# Side-chain replacements in a minibinder against a polyketide cyclase family protein

The target is a protein from the FCB group, annotated as polyketide cyclase / dehydrase and lipid transport.

Target sequence: MNIRKELIINANIDKAWQVLGHDFAGAYKWASVVNHSESRGGSLNGSSCGERGCDIAGMGKTREKLIKYSDADHLLSYTVPQGMPSMVRYATNTWQLLPLNDPNKSKLVMEMNVTLGGFMGIIMQPMMKMMMGKMAKVTTDDFKYYVETGRPSEAKIKAAKKYKG

Starting binder sequence: DDDDEEEAALFRALKKYLEEIAKALKKAGDDESAAEMEEFMSKVTDFHREFNDDDDDDDDALRRFRRRQ

Here is the predicted structure of the unmutated complex.
């Protein structure tokens, strides 16, 4: 199962990368689906942390471990070793920023790959794909808004008010 | 967006589909699989409610607050 989103970000690639890569553990500042996030230590290829813990709205707590990180390529990829539903065998999420001819713009590419297992995986795949597609759209839209304006999106403000944890 | 109605209809159809399968699993005596599916459905329902334009008491307060700034 694969989900891919591509967006034009009306901001310089290094500004966008400060949010996405340098502040990997700070996703709670902009992602409405992430109620809280924090570093769980470590590092990969110079990253600020190697693993983050997240509190995902409606889904609970996850652990997300970097498996690729490159400041030069503006690329990161992580797995989710804890917090996924039991039918999920393996999940990766890859984010990359690509330069455009306009230095005040960049292209965001986000790609999820999820392997489901067993008969339950087959039965639940349509719902899982719909839910993860929605999470991907909301999260990439939130990223674009935050990088372009310096402020959390309306969806993030609304989600933060519901979260008192 | 225009896709919100289609997404809501798809969610309702998929939810009904999985609920019927959970019933069939219970009838067949596979309580473990039925419980797993029900737990997944509960989490997905909570997520869907959170990130769709459902009734939210704070919306009106937020709109009034923004108008006063």
């Amino acid at each position: 199962m694969n989900i891919r989103k591509e967006l034009i970000i009306n901001a310089n690639i290094d500004k966008a990368w400060q949010v996405l890569g340098h502040d990997f553990a700070g996703a709670y500042k902009w992602a409405s689906v992430v109620n809280h996030s924090e570093s769980r230590g470590g590092s990969l290829n110079g990253s600020s942390c190697g693993e983050r813990g997240c509190d995902i709205a409606g889904m609970g707590k996850t652990r997300e471990k970097l498996i690729k990180y490159s400041d030069a390529d503006h690329l990161l990829s992580y797995t989710v070793p804890q917090g996924m539903p039991s039918m999920v065998r393996y999940a990766t999420n890859t984010w990359q920023l690509l330069p455009l001819n306009d230095p005040n713009k960049s292209k965001l590419v986000m790609e999820m790959n999820v392997t489901l297992g067993g008969f339950m995986g087959i039965i639940m795949q349509p719902m899982m794909k719909m839910m993860m597609g929605k999470m991907a759209k909301v999260t990439t839209d939130d990223f674009k808004y935050y990088v372009e304006t310096g402020r959390p999106s309306e969806a993030k403000i609304k989600a933060a008010k519901k979260y008192k944890g | 967006d225009d896709d919100d109605e289609e997404e809501a209809a798809l969610f309702r159809a998929l939810k009904k589909y999985l609920e019927e399968i959970a019933k069939a699993l219970k009838k067949a005596g596979d309580d473990e699989s039925a419980a797993e599916m029900e737990e997944f459905m509960s989490k997905v329902t909570d997520f869907h409610r959170e990130f769709n334009d459902d009734d939210d008491d704070d919306d009106d307060a937020l709109r009034r607050f923004r108008r006063r700034q």

All structures and outcomes described here are computational predictions, and none has been confirmed by experiment.

## Round 1. Positions 11, 41 and 66

The binder receives F to Y at position 11, M to W at position 41 and R to H at position 66, and predicted affinity falls sharply. In the starting design, binder F11 in helix 1 lies against target M127 and M130, and binder M41 in helix 2 also meets M127. The variant cannot be placed reliably on the target. A hydroxyl and a bulky indole may crowd this nonpolar patch, although their effects cannot be separated.

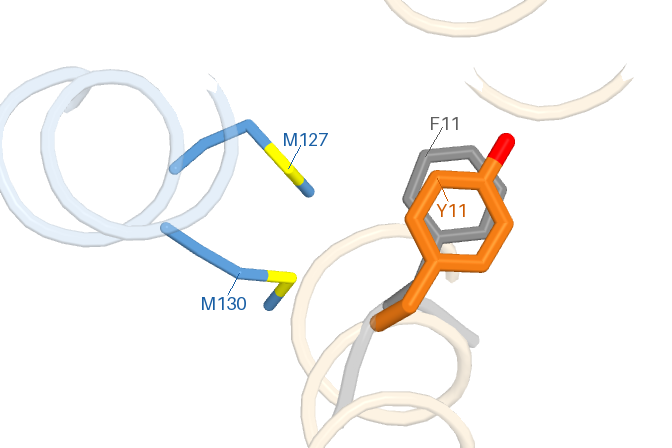
F to Y at position 11 beside target M127 and M130, with the old side chain gray, the new one orange and target residues blue. Only one of the repeated predictions is pictured each time, with dashes for its possible hydrogen bonds; a bond that most other predictions lack is treated as absent in the text.

## Round 2. Position 66

With R to Y at position 66, the design ranks about level with the start, which is retained. Neither side chain at this helix 3 site keeps a contact with the target, which probably explains why exchanging a charge for an aromatic ring matters so little.

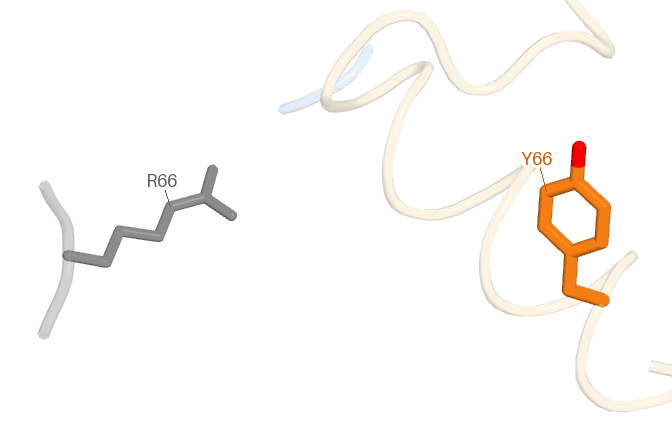
R to Y at position 66, with the old binder superposed on the new pose and no target residue near enough to draw.

## Round 3. Position 40

Replacing F with A at position 40 ranks far lower. The binder's phenyl ring reaches from helix 2 to target P85, M124, M127 and M128, and without it no dependable binding mode emerges. Flexible methionine side chains fit well around aromatic rings, and a methyl group is presumably too small to fill that space.

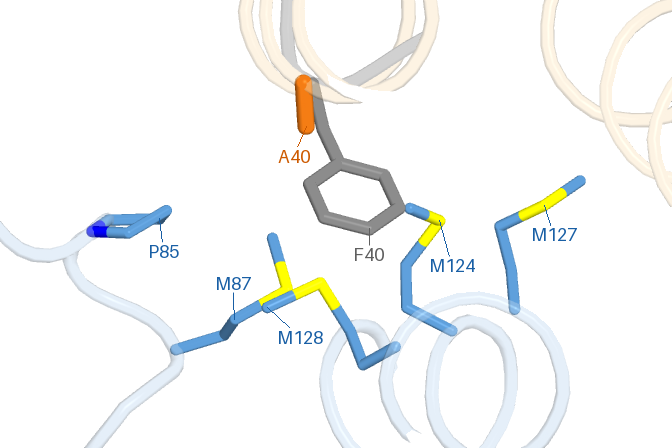
F to A at position 40 among target P85, M87, M124, M127 and M128.

## Round 4. Positions 11, 14 and 50

This round combines F to Y at position 11, L to T at position 14 and E to P at position 50. Predicted affinity falls steeply. Originally, binder L14 touches target P126, M127 and M130, while binder E50 forms a salt bridge with target K162. The new complex is too uncertain to interpret, but added polarity on helix 1 and a backbone-distorting proline in helix 2 are both plausible costs.

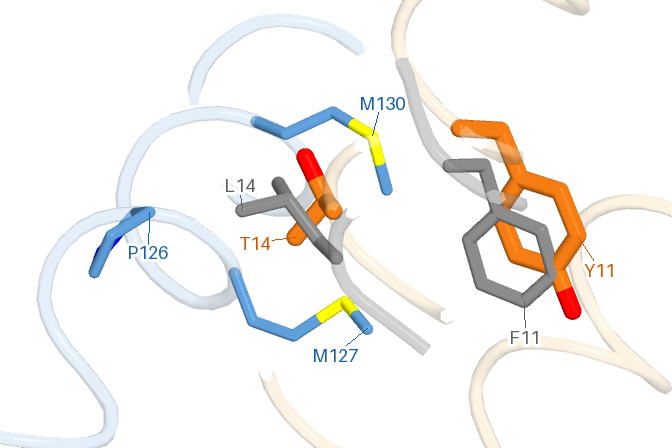
L to T at position 14 and F to Y at position 11, with target P126, M127 and M130.

## Round 5. Position 14

On its own, L to V at position 14 ranks far below the start. Valine still reaches target P126, M127 and M130, so the contact partners do not explain the loss. Being shorter and β-branched, it may fit less snugly or support helix 1 less well than leucine.

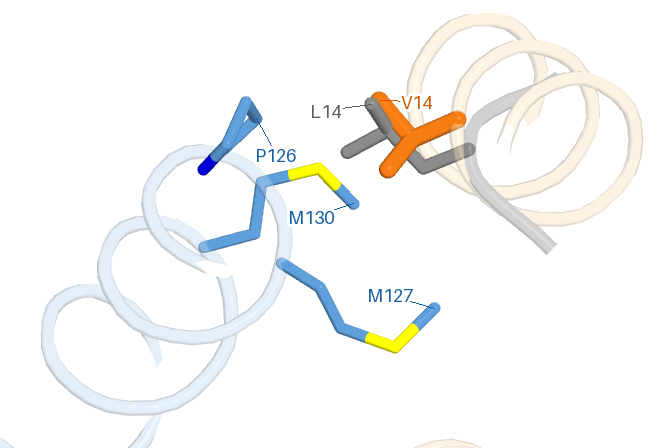
L to V at position 14 against target P126, M127 and M130.

## Round 6. Positions 7, 10 and 18

After E to Q at position 7, L to F at position 10 and L to N at position 18, predicted affinity falls heavily. Along the starting binder's helix 1, E7 grazes target M130 and K134, L10 rests on target M130, and L18 meets target I123 and M127. The variant has no well-defined placement. An amide would be poorly accommodated among the nonpolar partners of position 18, though the other replacements may contribute.

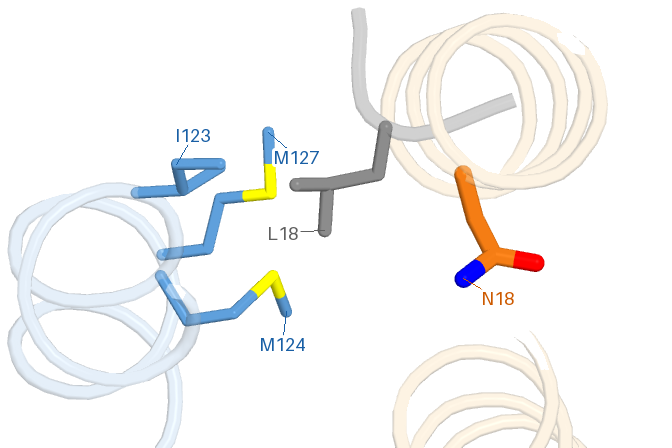
L to N at position 18 near target I123, M124 and M127.

## Round 7. Positions 47, 51 and 62

The design carrying F to K at position 47, F to A at position 51 and L to N at position 62 ranks much lower. Beforehand, binder F47 contacts target V33, M131, K134 and M135, and binder F51 contacts target S32, V33, A57 and V138. Losing both rings probably strips nonpolar surface from the end of helix 2, and the complex becomes uncertain. Binder L62 has no lasting target partner, but could matter to the fold.

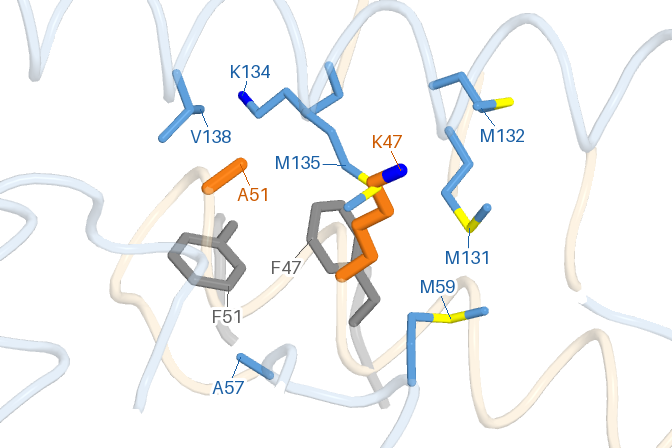
F to K at position 47 and F to A at position 51, superposed on the earlier pose, near target residues including M131, K134, M135 and V138.

## Round 8. Positions 14, 18 and 47

Together, L to F at position 14, L to V at position 18 and F to I at position 47 cause a large fall in predicted affinity. The original leucines share target M127, and the original ring lies by target M131 and M135. No trustworthy arrangement is found for the variant. Since every replacement is hydrophobic, size and shape appear to matter as well as nonpolar character.

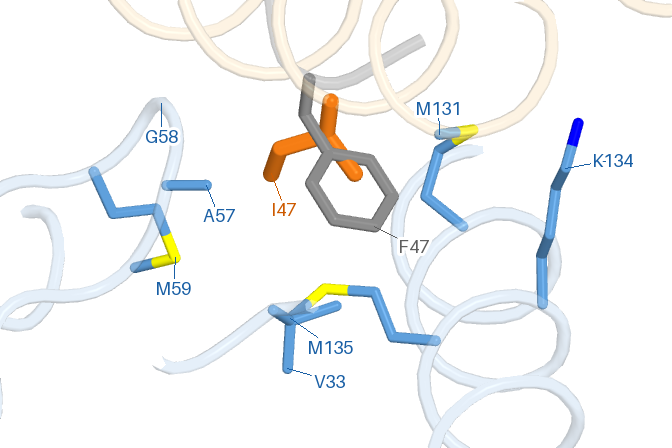
F to I at position 47, with target residues including V33, M131, K134 and M135.

## Round 9. Positions 40, 43 and 51

Next come F to V at position 40, K to L at position 43 and F to V at position 51, which rank far lower. The replacements shrink two aromatic contacts on helix 2 and remove the lysine beside target M59, leaving the binding geometry unresolved. The result agrees with round 3 in suggesting a need for bulk at position 40, without isolating it.

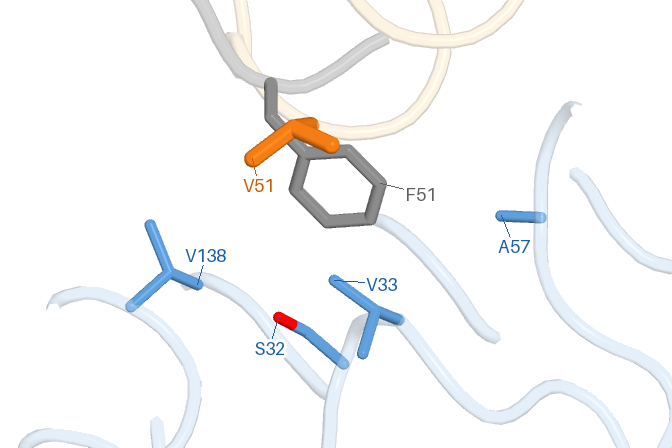
F to V at position 51 beside target S32, V33, A57 and V138.

## Round 10. Position 56

Predicted affinity is essentially unchanged by D to S at position 56. Neither residue engages the target steadily from this helix 3 site, so there is apparently little to gain or lose. The start remains the best design so far.

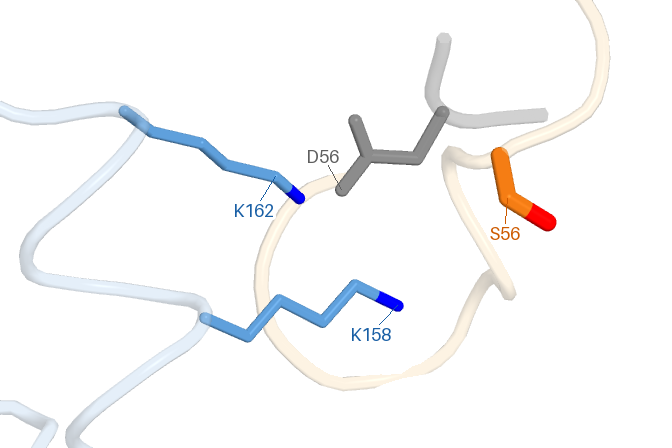
D to S at position 56, with target K158 and K162.

## Round 11. Positions 37, 56 and 62

Combining M to Q at position 37, D to S at position 56 and L to I at position 62 ranks far lower. Binder M37 originally sits against target M120 and M124, whereas the variant's contacts cannot be assigned. The serine is neutral alone, so a polar glutamine between methionines is the likeliest cause, although an effect of position 62 is not excluded.

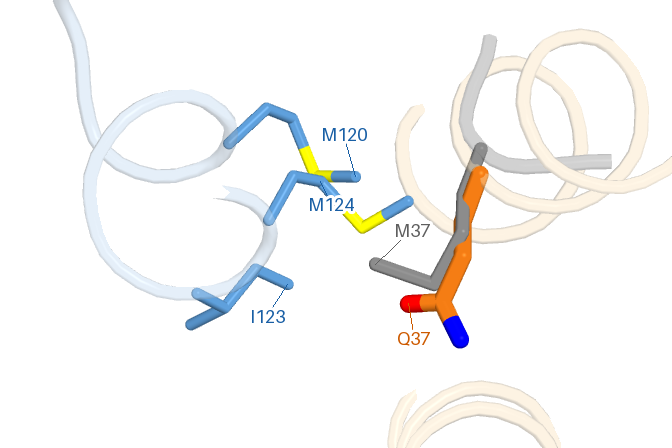
M to Q at position 37 near target M120, I123 and M124.

## Round 12. Positions 7, 50 and 51

With E to N at position 7, E to I at position 50 and F to Y at position 51, predicted affinity falls sharply. Binder N7 only brushes target M130, and position 50 trades its salt bridge to target K162 for contact with target A57. Binder Y51 keeps the ring's partners and adds a hydrogen bond to the backbone of target S32. These contacts do not readily explain the fall, but they show that an extra hydrogen bond is no guarantee of a higher rank.

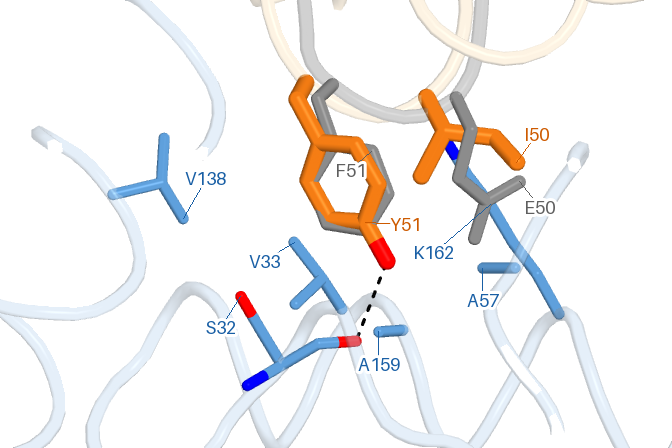
F to Y at position 51 and E to I at position 50, with target residues including S32, A57 and K162.

## Round 13. Positions 15, 43 and 50

The replacements are K to Y at position 15, K to R at position 43 and E to V at position 50. The variant ranks higher and becomes the best design so far.

Binder R43 stays against target M59 and hydrogen-bonds to the backbones of target M59 and G83, a role suited to its long, donor-rich side chain. Binder V50 exchanges the salt bridge for nonpolar contact with target A57 and A159. Binder Y15, like the lysine before it, only skims target M127. Elsewhere, binder L25, E36 and D46 gain packing against target M120, S86 and G58, respectively, while binder M41 leaves target M127. Positions 43 and 50 are plausible sources of the gain, but neither is tested alone.

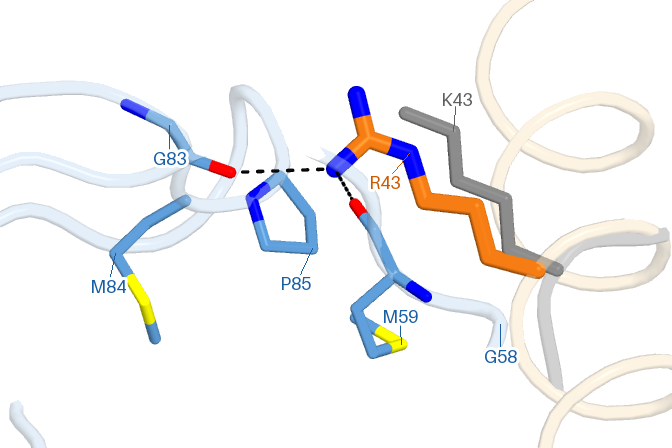
K to R at position 43, with target G58, M59, G83, M84 and P85.

## Round 14. Position 11

Introduced into the round 13 design, F to R at position 11 makes predicted affinity fall steeply. Arginine retains target M130 but loses M127. Binder L25 and S33 also lose target M120, and binder V44 loses target M131. A charged group seems a poor substitute for a phenyl ring among these methionines, and may shift the wider interface.

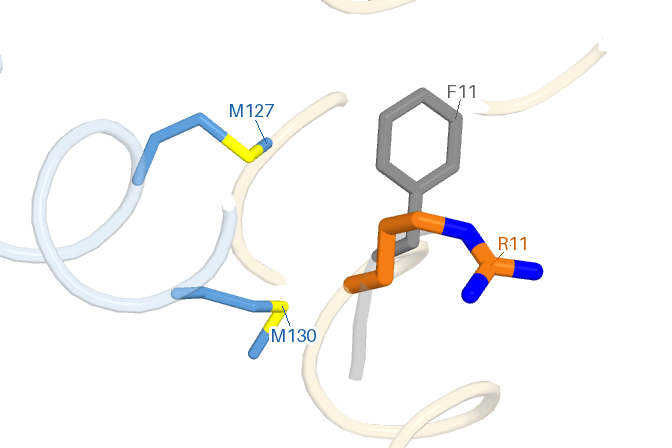
F to R at position 11 beside target M127 and M130.

## Round 15. Positions 11, 17 and 51

A variant with F to E at position 11, Y to E at position 17 and F to E at position 51 ranks far below the round 13 design. The rings had covered target residues including I123, M127, M130 and V138, and no credible complex is obtained without them. Carboxylates are costly to remove from water, which probably makes them unsuitable for these largely nonpolar surfaces.

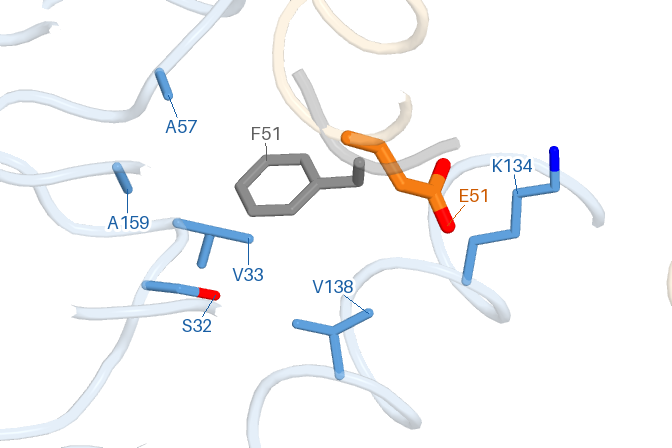
F to E at position 51 among target S32, V33, A57, K134, V138 and A159.

## Round 16. Position 48

With H to F at position 48, predicted affinity rises, and the replacement is carried forward. The histidine has no persistent target partner, whereas phenylalanine reaches from helix 2 to target M130, M131 and K134. Its ring probably extends the hydrophobic interface over the methionines and the lysine's aliphatic stem, outweighing the lost contact between binder L25 and target M120.

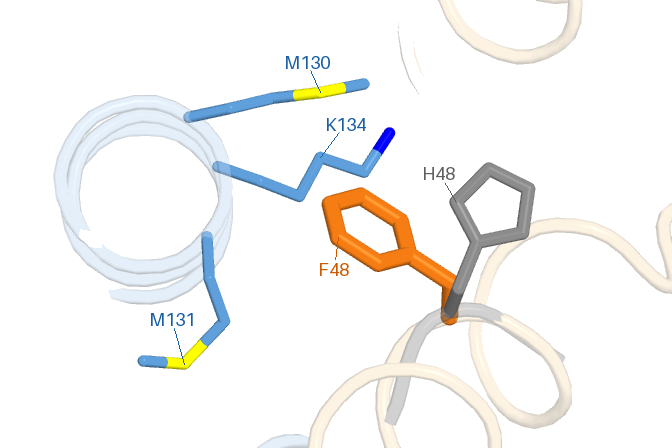
H to F at position 48, with target M130, M131 and K134.

## Round 17. Position 17

Changing Y to I at position 17 ranks lower than the round 16 design, which is kept. The tyrosine on helix 1 leans on target I123, but isoleucine does not hold that contact, presumably for lack of reach. Binder E7 also loses its packing against target K134.

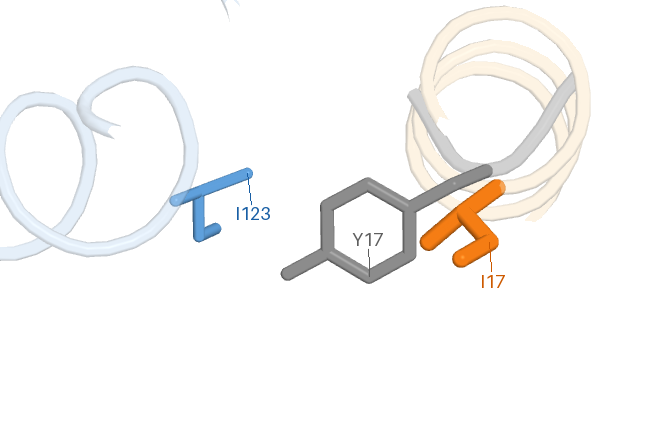
Y to I at position 17 near target I123.

## Round 18. Positions 33, 37 and 44

Helix 2 receives S to N at position 33, M to L at position 37 and V to A at position 44. Predicted affinity rises over the round 16 design, and all are kept.

Binder N33 still meets target M120, and binder A44 still meets target M127 and M131. Binder L37 retains target M124 while moving from M120 to I123, and it stays nonpolar, unlike the glutamine of round 11. Binder Y17 gains a hydrogen bond to the backbone of target I123, binder F40 exchanges target P85 for M131, and binder F51 gains target K134. The helices may be settling differently against the target, but no single replacement can be credited.

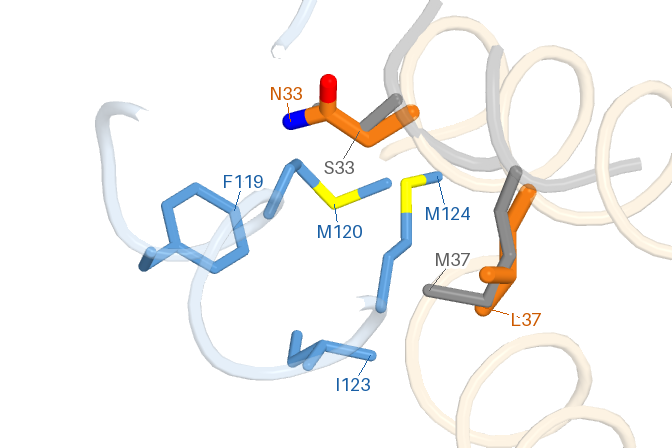
M to L at position 37 and S to N at position 33, with target F119, M120, I123 and M124.

## The resulting design and the target's preferences

The round 18 design is the best overall, combining the replacements of rounds 13, 16 and 18. It ranks far higher than the start, and its interface is predicted with confidence.

Final binder sequence: DDDDEEEAALFRALYKYLEEIAKALKKAGDDENAAELEEFMSRATDFFRVFNDDDDDDDDALRRFRRRQ

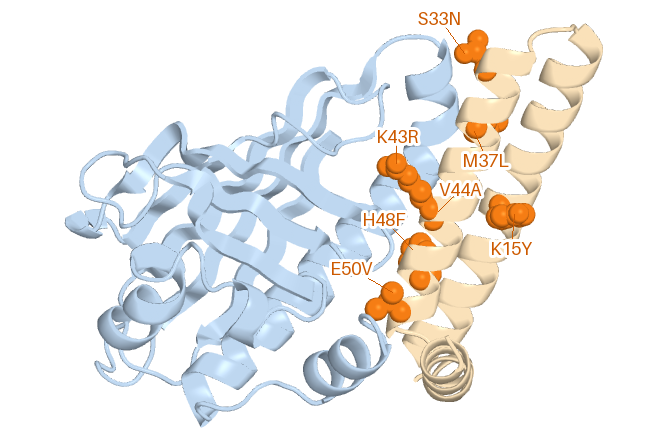
The final complex, with the target pale blue, the binder pale orange and side chains that differ from the start as orange spheres.

The predictions favor a binder that covers the target's methionine-rich helical surface, from M120 to M135, with closely fitted nonpolar side chains. On binder helix 1, this means phenylalanine at 11, leucine at 14 and tyrosine at 17, supported by aliphatic residues at 10, 18 and 21. On helix 2, single replacements support phenylalanine at 40 and 48. Combined replacements suggest keeping it at 47 and 51, with leucine at 37 and small nonpolar residues at 44 and 50.

Polar groups appear best placed at the rim, where binder E7, E36 and D53 pair with target K134, S86 and K158, respectively, and the binder backbone hydrogen-bonds to target K162. Arginine at binder position 43 fits beside target M59, although its hydrogen bonds from round 13 are absent in the final model. The single replacements at 56 and 66 make little difference. The predictions disfavor adding charge or polarity to the central hydrophobic face, shrinking its aromatic residues, and assuming that one hydrophobic side chain can stand in for another.